Mutating an antibody against the bacterial protein EPN29_01445

The surface this antibody covers on its target, the bacterial UPF0434 protein EPN29_01445, is built from a cysteine-containing loop, a second loop running into a strand, and a short helix followed by the end of the chain. All structures and binding effects described here come from computation, and none has been measured.

The target sequence is MKVGPVLLVEDYDAEVISEELLEVLACPKCHTKVEFKEPDRLRCPQCKVVYPIVDGIPVMLIEAAKPE

The starting heavy and light variable domains are VH: EVQLVESGGGLVQPGGSLRLSCAASGYTISDYIMHWVRQAPGKGLEWVGYNNALNGYTNYNEKFKGRFTISSDKSKNTAYLQMNSLRAEDTAVYYCSRESFPYGFDYWGQGTLVTVSS VL: DIQMTQSPSSLSASVGDRVTITCRASQAISSLLAWYQQKPGKAPKLLIYSASSLQTGVPSRFSGSGSGTDFTLTISSLQPEDFATYYCQEELSTEYTFGQGTKVEIK

This is the structural model for those sequences.
Amino acid sequence: MKVGPVLLVEDYDAEVISEELLEVLACPKCHTKVEFKEPDRLRCPQCKVVYPIVDGIPVMLIEAAKPE
Amino acid sequence: EVQLVESGGGLVQPGGSLRLSCAASGYTISDYIMHWVRQAPGKGLEWVGYNNALNGYTNYNEKFKGRFTISSDKSKNTAYLQMNSLRAEDTAVYYCSRESFPYGFDYWGQGTLVTVSS
Amino acid sequence: DIQMTQSPSSLSASVGDRVTITCRASQAISSLLAWYQQKPGKAPKLLIYSASSLQTGVPSRFSGSGSGTDFTLTISSLQPEDFATYYCQEELSTEYTFGQGTKVEIK
């Protein structure tokens, strides 16, 4: 892990988001637990948006949200 | 039809407490974030805070932390703003509003007036 | 900690005028900005979301533009019902900051 101003989630299994990670992920806007949406999205059911997963890394940034 | 109706405003002395209600109809409050926004007479809009009725998470404007508490009751489809240790500068019309991120605050109540006066 | 500054604080205009109101964010907010209209004694009404998208039922003379820190609301031909106060609001943070408002008055 490279030390810097930003911590990145390390490479979890590139084919599947781990169940352990999914249990702790929350929407950056409203803190609702997000749901995995195949193949490469995380859904906030409260905000009704999706966040991308890029190269196995969740992009949990408010500006990355897209309407579902 | 989505509708928000605030109630519970009135005259209260400094140091007093008041609870405002926001009754929602036409949708389920646990499906959207509910905000409280206030407006002092002749002044602009000021965000107070929100409650996530799904999981109980709240967030407040730091200005009000410790004095105001936002909550909800899903069985009554109603949000609440509990205001304690009220001051004259808390005199305002208080609105509830629904957020439809990223589409803004799409529904507003008509507001309820709180007057804090000796 | 995002501050929103509107310009001007007030303006006077005639029916038919083109009106431009600006909003500046203290840091970049992408296009996550909304505009609201408020008439005396009434609740605010959403006009524009995502900087430039027109809310359903809002007349096409209203338009929004900008991204990053500088945003503009334009009324292409002012109508009598447009005399009101206008507010911008950032939607990036979890603090939901409003601008201080711009009052549009009849000249």

Numbering is sequential along each chain, and residues labelled heavy or light belong to the antibody. Each step is compared with the working design, the best found up to that point.

We begin with phenylalanine in place of heavy Tyr32, a CDR-H1 residue resting against target Lys48. This mutation is expected to leave affinity about the same, so tyrosine stays. Phenylalanine makes the same contact, which suggests that the ring does the work and the hydroxyl adds little.

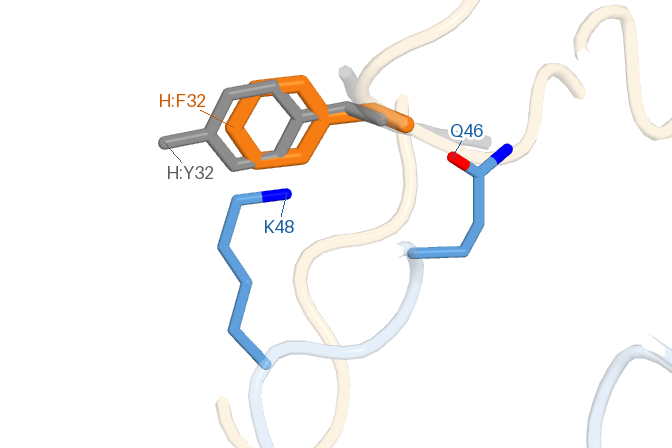
Phenylalanine in place of heavy Tyr32 near target Gln46 and Lys48, with the old side chain gray, the new one orange and the target's residues blue. Here and below, any dashes link polar atoms that lie close in one sampled model; a bond that most other predictions lack is treated as absent in the text.

The next step puts serine in place of heavy Asp31 and arginine in place of heavy Asn52. Asp31 hydrogen-bonds through its backbone to target Lys48, while Asn52, in CDR-H2, bonds to target Thr32, Gln46 and the backbone of Cys30. The pair is expected to reduce affinity greatly and is dropped. No reliable bound arrangement emerges. Long, charged arginine may not fit where a compact amide bridges two loops, but serine could share the blame.

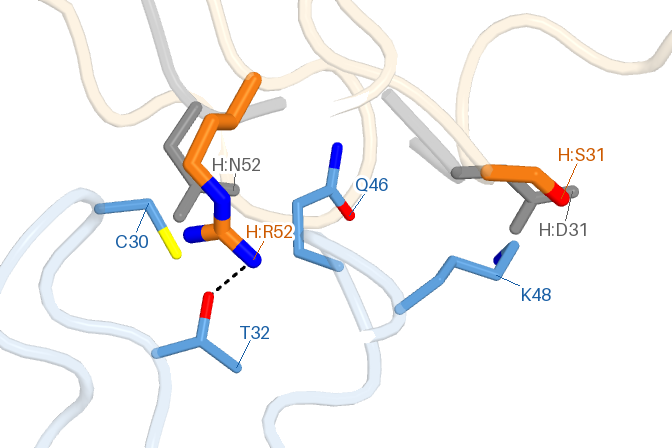
Serine in place of heavy Asp31 and arginine in place of heavy Asn52, with target Cys30, Thr32, Gln46 and Lys48.

Heavy Ile33, in CDR-H1, lies against target Cys30 and Gln46. Tyrosine in its place is expected to reduce affinity, and isoleucine is retained. Again the complex cannot be modelled with confidence, perhaps because the ring is too bulky for this spot.

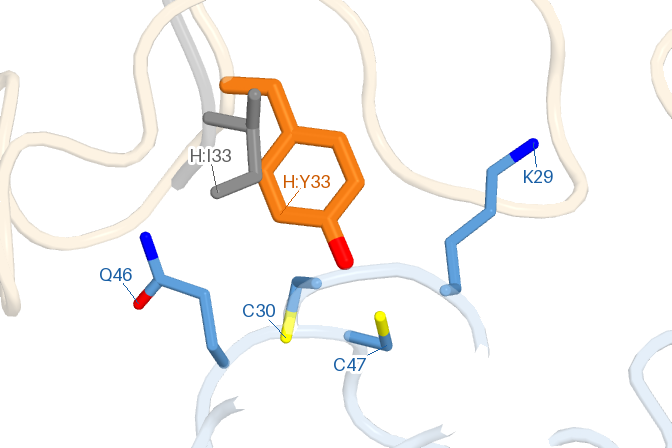
Tyrosine in place of heavy Ile33, with target Lys29, Cys30, Gln46 and Cys47.

Now take phenylalanine in place of both heavy Tyr50 and light Leu32. The tyrosine, in CDR-H2, hydrogen-bonds to the backbone of target Lys29, and the leucine, in CDR-L1, touches target Ile62 and Glu63. Together the mutations are expected to enhance affinity, and both enter the working design. Heavy Phe50 and Tyr57 now meet target Cys30, and light Phe32 lies against Glu63, although heavy Ile33 loses Gln46 and light Thr94 loses Lys29. Better nonpolar cover of the cysteine may outweigh the lost hydrogen bond, but neither mutation can be credited alone.

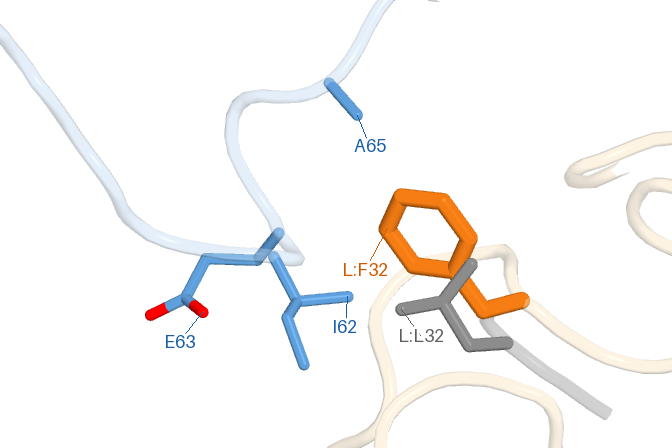
Phenylalanine in place of light Leu32, with target Ile62, Glu63 and Ala65.

With light Phe32 resting on target Glu63, we try tyrosine in its place. The added hydroxyl is expected to reduce affinity, so phenylalanine remains. Tyrosine keeps the contact and even gains a hydrogen bond to the backbone of target Ala65. A polar group must shed water to enter an interface, and this bond may not repay that cost.

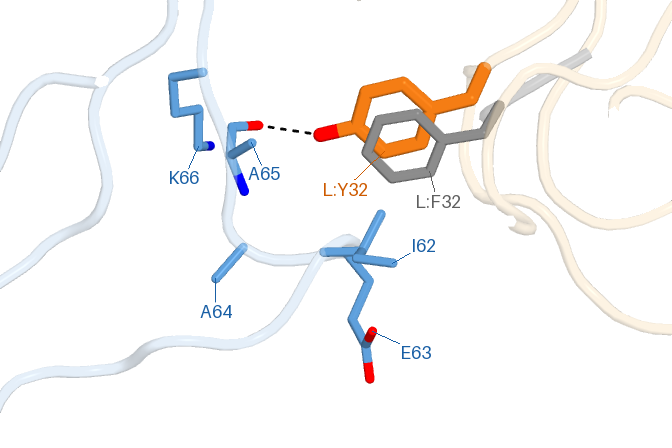
Tyrosine in place of light Phe32, with target residues Ile62 through Lys66.

Consider tyrosine in place of heavy Phe101 together with phenylalanine in place of light Tyr96. Phe101, in CDR-H3, nestles among target Lys29, Cys47, Val49, Ile62 and Ala65, and Tyr96, in CDR-L3, lies along Lys29. This step is expected to reduce affinity and is set aside. Tyr101 moves to target Lys48 and Glu68, bonding to the latter's backbone, while Phe96 only grazes Lys29. The largely nonpolar pocket may reject a hydroxyl, though weaker contact with the lysine could also matter.

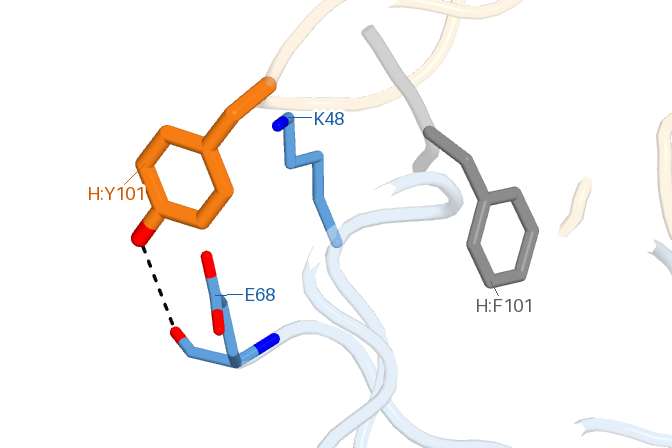
Tyrosine in place of heavy Phe101 near target Lys48 and Glu68, with the old antibody overlaid on the new pose.

Next comes leucine in place of heavy Ile33, which now touches just target Cys30. The mutation is expected to enhance affinity, and it joins the working design. Leucine touches the same cysteine, so the contacts do not explain the gain. Its branch lies farther from the backbone, which may give a better fit without the bulk of tyrosine.

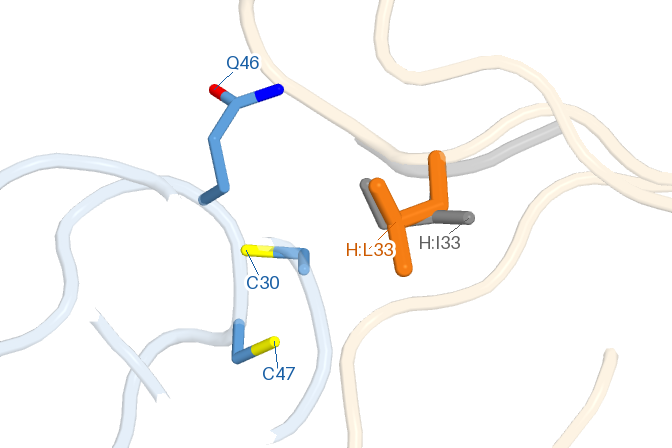
Leucine in place of heavy Ile33, with target Cys30, Gln46 and Cys47.

Another step puts tyrosine in place of both heavy Phe50, now only brushing target Lys29 and Cys30, and light Phe32, which rests on target Glu63. We discard this combination, as it is expected to reduce affinity sharply. Yet Tyr50 bonds to the backbone of Lys29, and light Tyr32 to the backbones of target Ile62, Glu63 and Ala65. Heavy Tyr32, meanwhile, loses target Lys48. As with the light-chain tyrosine alone, new hydrogen bonds may fail to pay for burying hydroxyls.

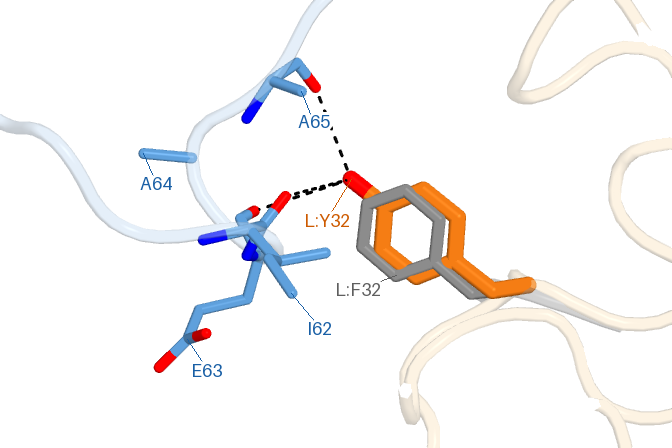
Tyrosine in place of light Phe32, with target Ile62, Glu63, Ala64 and Ala65.

What about glutamate in place of heavy Phe50, at the same glancing contact with target Lys29 and Cys30? It is expected to reduce affinity and is not kept. Glu50 finds no lasting partner on the target. Heavy Glu99 forms a salt bridge with Lys29, but heavy Tyr32 loses Lys48. The site probably tolerates a nonpolar ring better than a charge.

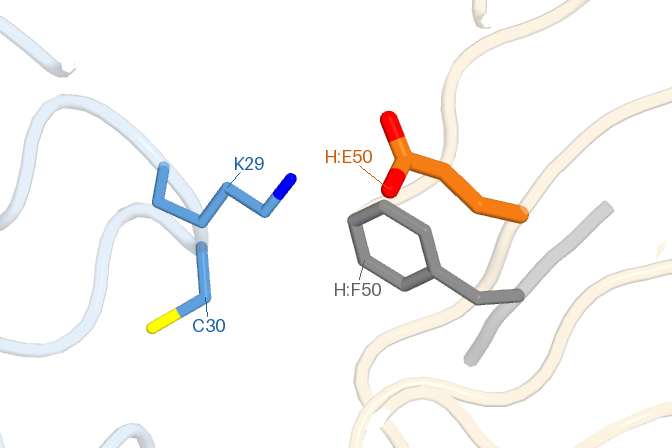
Glutamate in place of heavy Phe50, with target Lys29 and Cys30.

Two heavy residues flank target Gln46: Ser30 bonds to it through the backbone, and Leu54, in CDR-H2, leans against it. Leucine in place of Ser30, with tyrosine in place of Leu54, is expected to reduce affinity, and neither is adopted. The backbone bond survives, but Tyr54 shifts to target Thr32. Losing the packing on Gln46 is one possible cause, and losing a small polar side chain at position 30 is another.

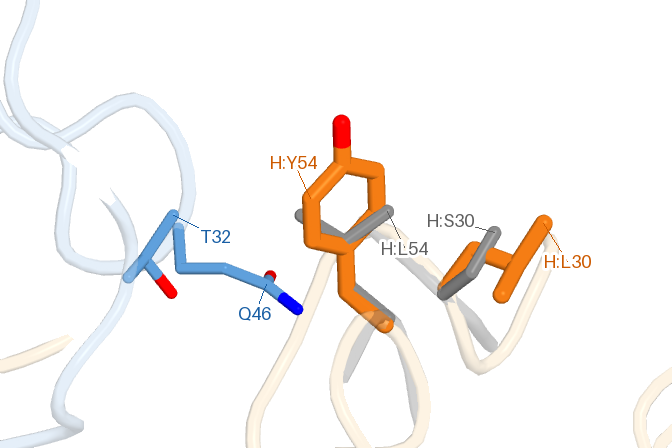
Leucine in place of heavy Ser30 and tyrosine in place of heavy Leu54, with target Thr32 and Gln46.

We turn to serine in place of heavy Tyr57, which covers target Cys30 and His31 from CDR-H2, and tryptophan in place of light Phe32, beside target Glu63. The pair is expected to reduce affinity substantially, leaving the working design as it was. Ser57 bonds to the backbone of Cys30 but gives up the ring's packing, and Trp32 merely skims target Ile62, Glu63 and Ala65. Both sites seem to lose a close fit.

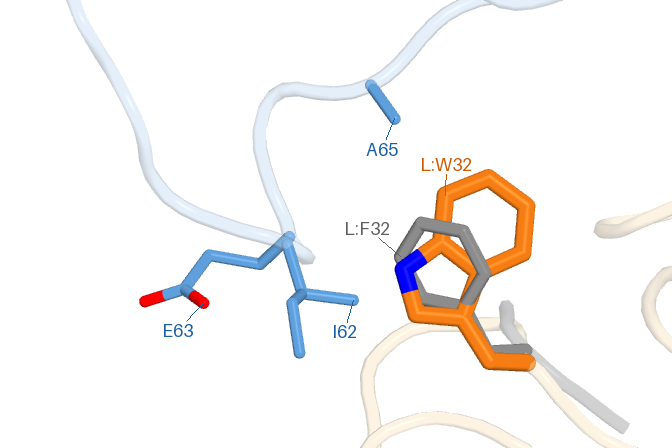
Tryptophan in place of light Phe32, with target Ile62, Glu63 and Ala65.

Heavy Tyr103, in CDR-H3, sits against target Pro67. Here we put methionine in its place, along with histidine in place of light Phe32, the neighbour of target Glu63. These mutations are expected to reduce affinity by a wide margin and are rejected. Met103 makes no steady contact, and His32 hardly reaches Glu63. Aromatic rings stack well on proline, so flexible methionine may be a poor substitute, as may the smaller, more polar histidine at its own site.

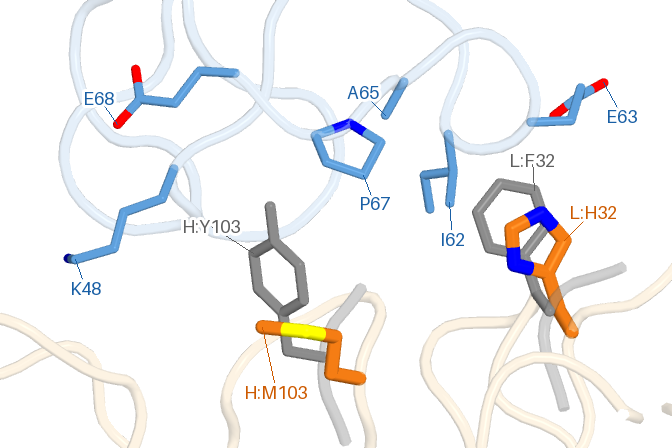
Methionine in place of heavy Tyr103 and histidine in place of light Phe32, with target residues including Glu63 and Pro67.

The following step places proline instead of heavy Asn52, with its bonds to target Cys30, Thr32 and Gln46, and serine in place of light Thr94, a CDR-L3 residue grazing target Lys29 and Ile62. It is expected to reduce affinity severely, so both original residues stay. Pro52 touches Cys30 and Gln46 but forms none of those bonds, and Ser94 loses steady contact. The missing network is the likelier cause, though it is not isolated.

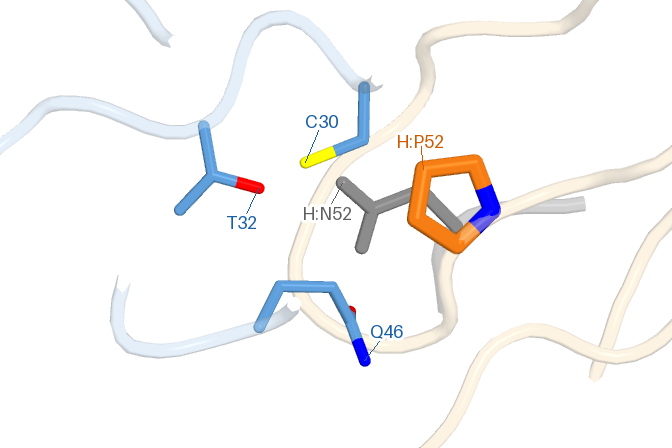
Proline in place of heavy Asn52, with target Cys30, Thr32 and Gln46.

Within CDR-H3, we try isoleucine in place of heavy Ser100, which brushes target Gln46, Cys47 and Lys48, and tyrosine in place of the pocket-filling heavy Phe101. Together they are expected to reduce affinity and are not carried forward. Ile100 scarcely touches Lys48. Tyr101 keeps target Lys29, Cys47 and Val49 but loses Ile62 and Ala65, again hinting that its hydroxyl fits poorly.

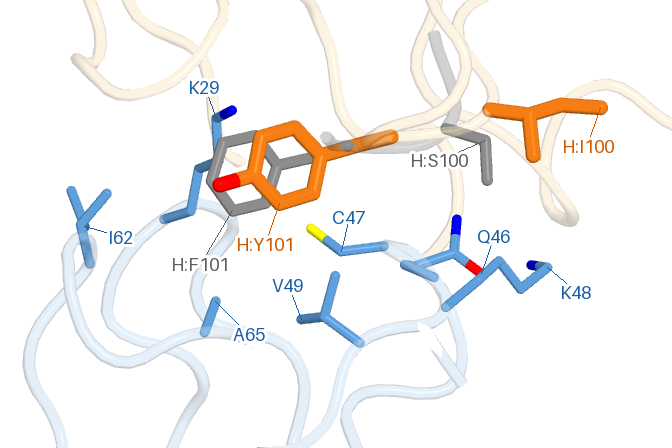
Isoleucine in place of heavy Ser100 and tyrosine in place of heavy Phe101, with target residues including Cys47, Lys48, Val49 and Ile62.

Tyrosine in place of heavy Phe101, in that same pocket, is now paired with serine in place of light Phe32, beside target Glu63. This too is expected to reduce affinity, and both phenylalanines remain. Tyr101 moves out to target Lys48, Pro67 and Glu68, and Ser32 appears too short to hold any contact. Either loss of packing could be responsible.

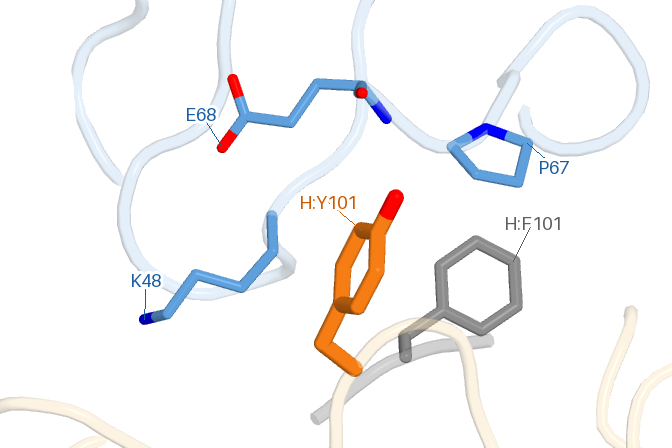
Tyrosine in place of heavy Phe101 near target Lys48, Pro67 and Glu68, with the old antibody overlaid on the new pose.

Take asparagine in place of heavy Ser100, on the fringe of target Gln46, Cys47 and Lys48. Affinity is expected to stay essentially unchanged, and we keep serine. Asn100 has no steady target contact, suggesting that this side chain contributes little directly.

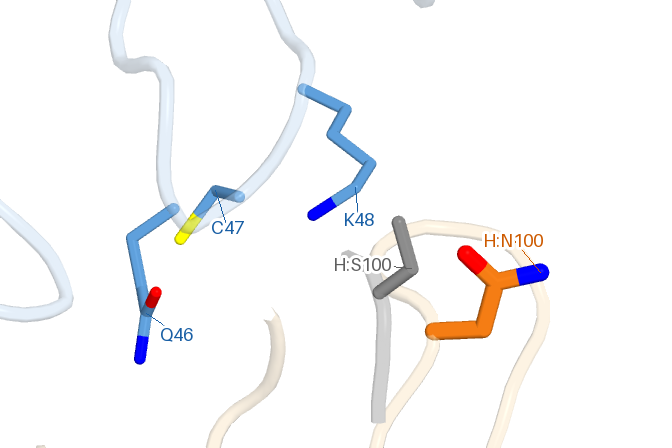
Asparagine in place of heavy Ser100, with target Gln46, Cys47 and Lys48.

Now consider glycine in place of heavy Phe101, whose ring spans the pocket around target Val49, and asparagine in place of light Glu91, whose backbone bonds to target Lys29 from CDR-L3. The pair is expected to enhance affinity and becomes part of the working design. Asn91 keeps that bond, while Gly101 barely reaches target Cys47 and Lys48. Heavy Pro102 gains Lys48, and light Phe32 leaves target Glu63 for Val49 and Ala65. Removing one ring may let another take over part of its site, although removing the glutamate's charge could also help.

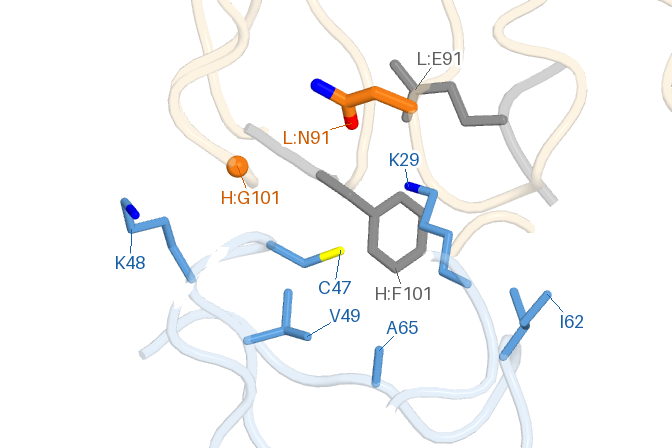
Glycine in place of heavy Phe101 and asparagine in place of light Glu91, with target Lys29, Cys47, Lys48, Val49, Ile62 and Ala65.

This is the best design overall, carrying heavy Leu33, Phe50 and Gly101 with light Phe32 and Asn91. Relative to the start, these mutations are expected to enhance affinity greatly, though the predicted interface is only moderately certain.

Its sequences are VH: EVQLVESGGGLVQPGGSLRLSCAASGYTISDYLMHWVRQAPGKGLEWVGFNNALNGYTNYNEKFKGRFTISSDKSKNTAYLQMNSLRAEDTAVYYCSRESGPYGFDYWGQGTLVTVSS VL: DIQMTQSPSSLSASVGDRVTITCRASQAISSFLAWYQQKPGKAPKLLIYSASSLQTGVPSRFSGSGSGTDFTLTISSLQPEDFATYYCQENLSTEYTFGQGTKVEIK

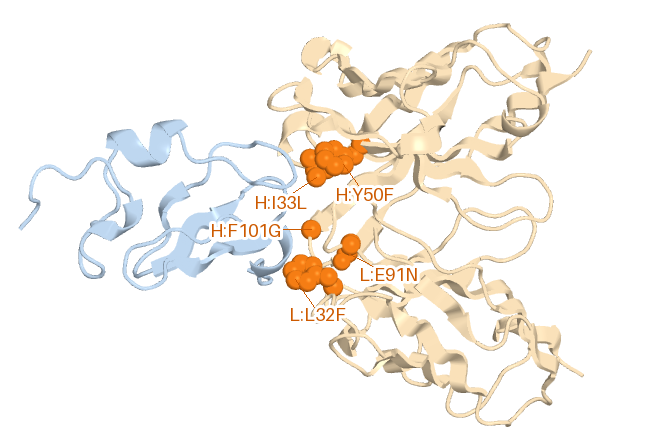
The final complex, with the target pale blue, the antibody pale orange and side chains that differ from the start as orange spheres.

Around target Cys30, the predictions favor nonpolar packing from heavy Leu33, Phe50 and Tyr57, beside a compact amide at heavy 52 that bonds to Cys30, Thr32 and Gln46. Heavy Tyr32 supplies a ring against target Lys48, while light Asn91, Leu92, Thr94 and Tyr96 hold target Lys29 through hydrogen bonds and packing. For the patch from target Val49 to Pro67, they favor phenylalanine at light 32, with glycine at heavy 101 when asparagine occupies light 91.

They disfavor tyrosine at heavy 33 or light 32 and glutamate at heavy 50. On evidence from paired mutations only, they also argue against tyrosine at heavy 101 and against replacing heavy Asn52 or Tyr57. On this surface, an extra hydrogen bond is no guarantee of better predicted affinity.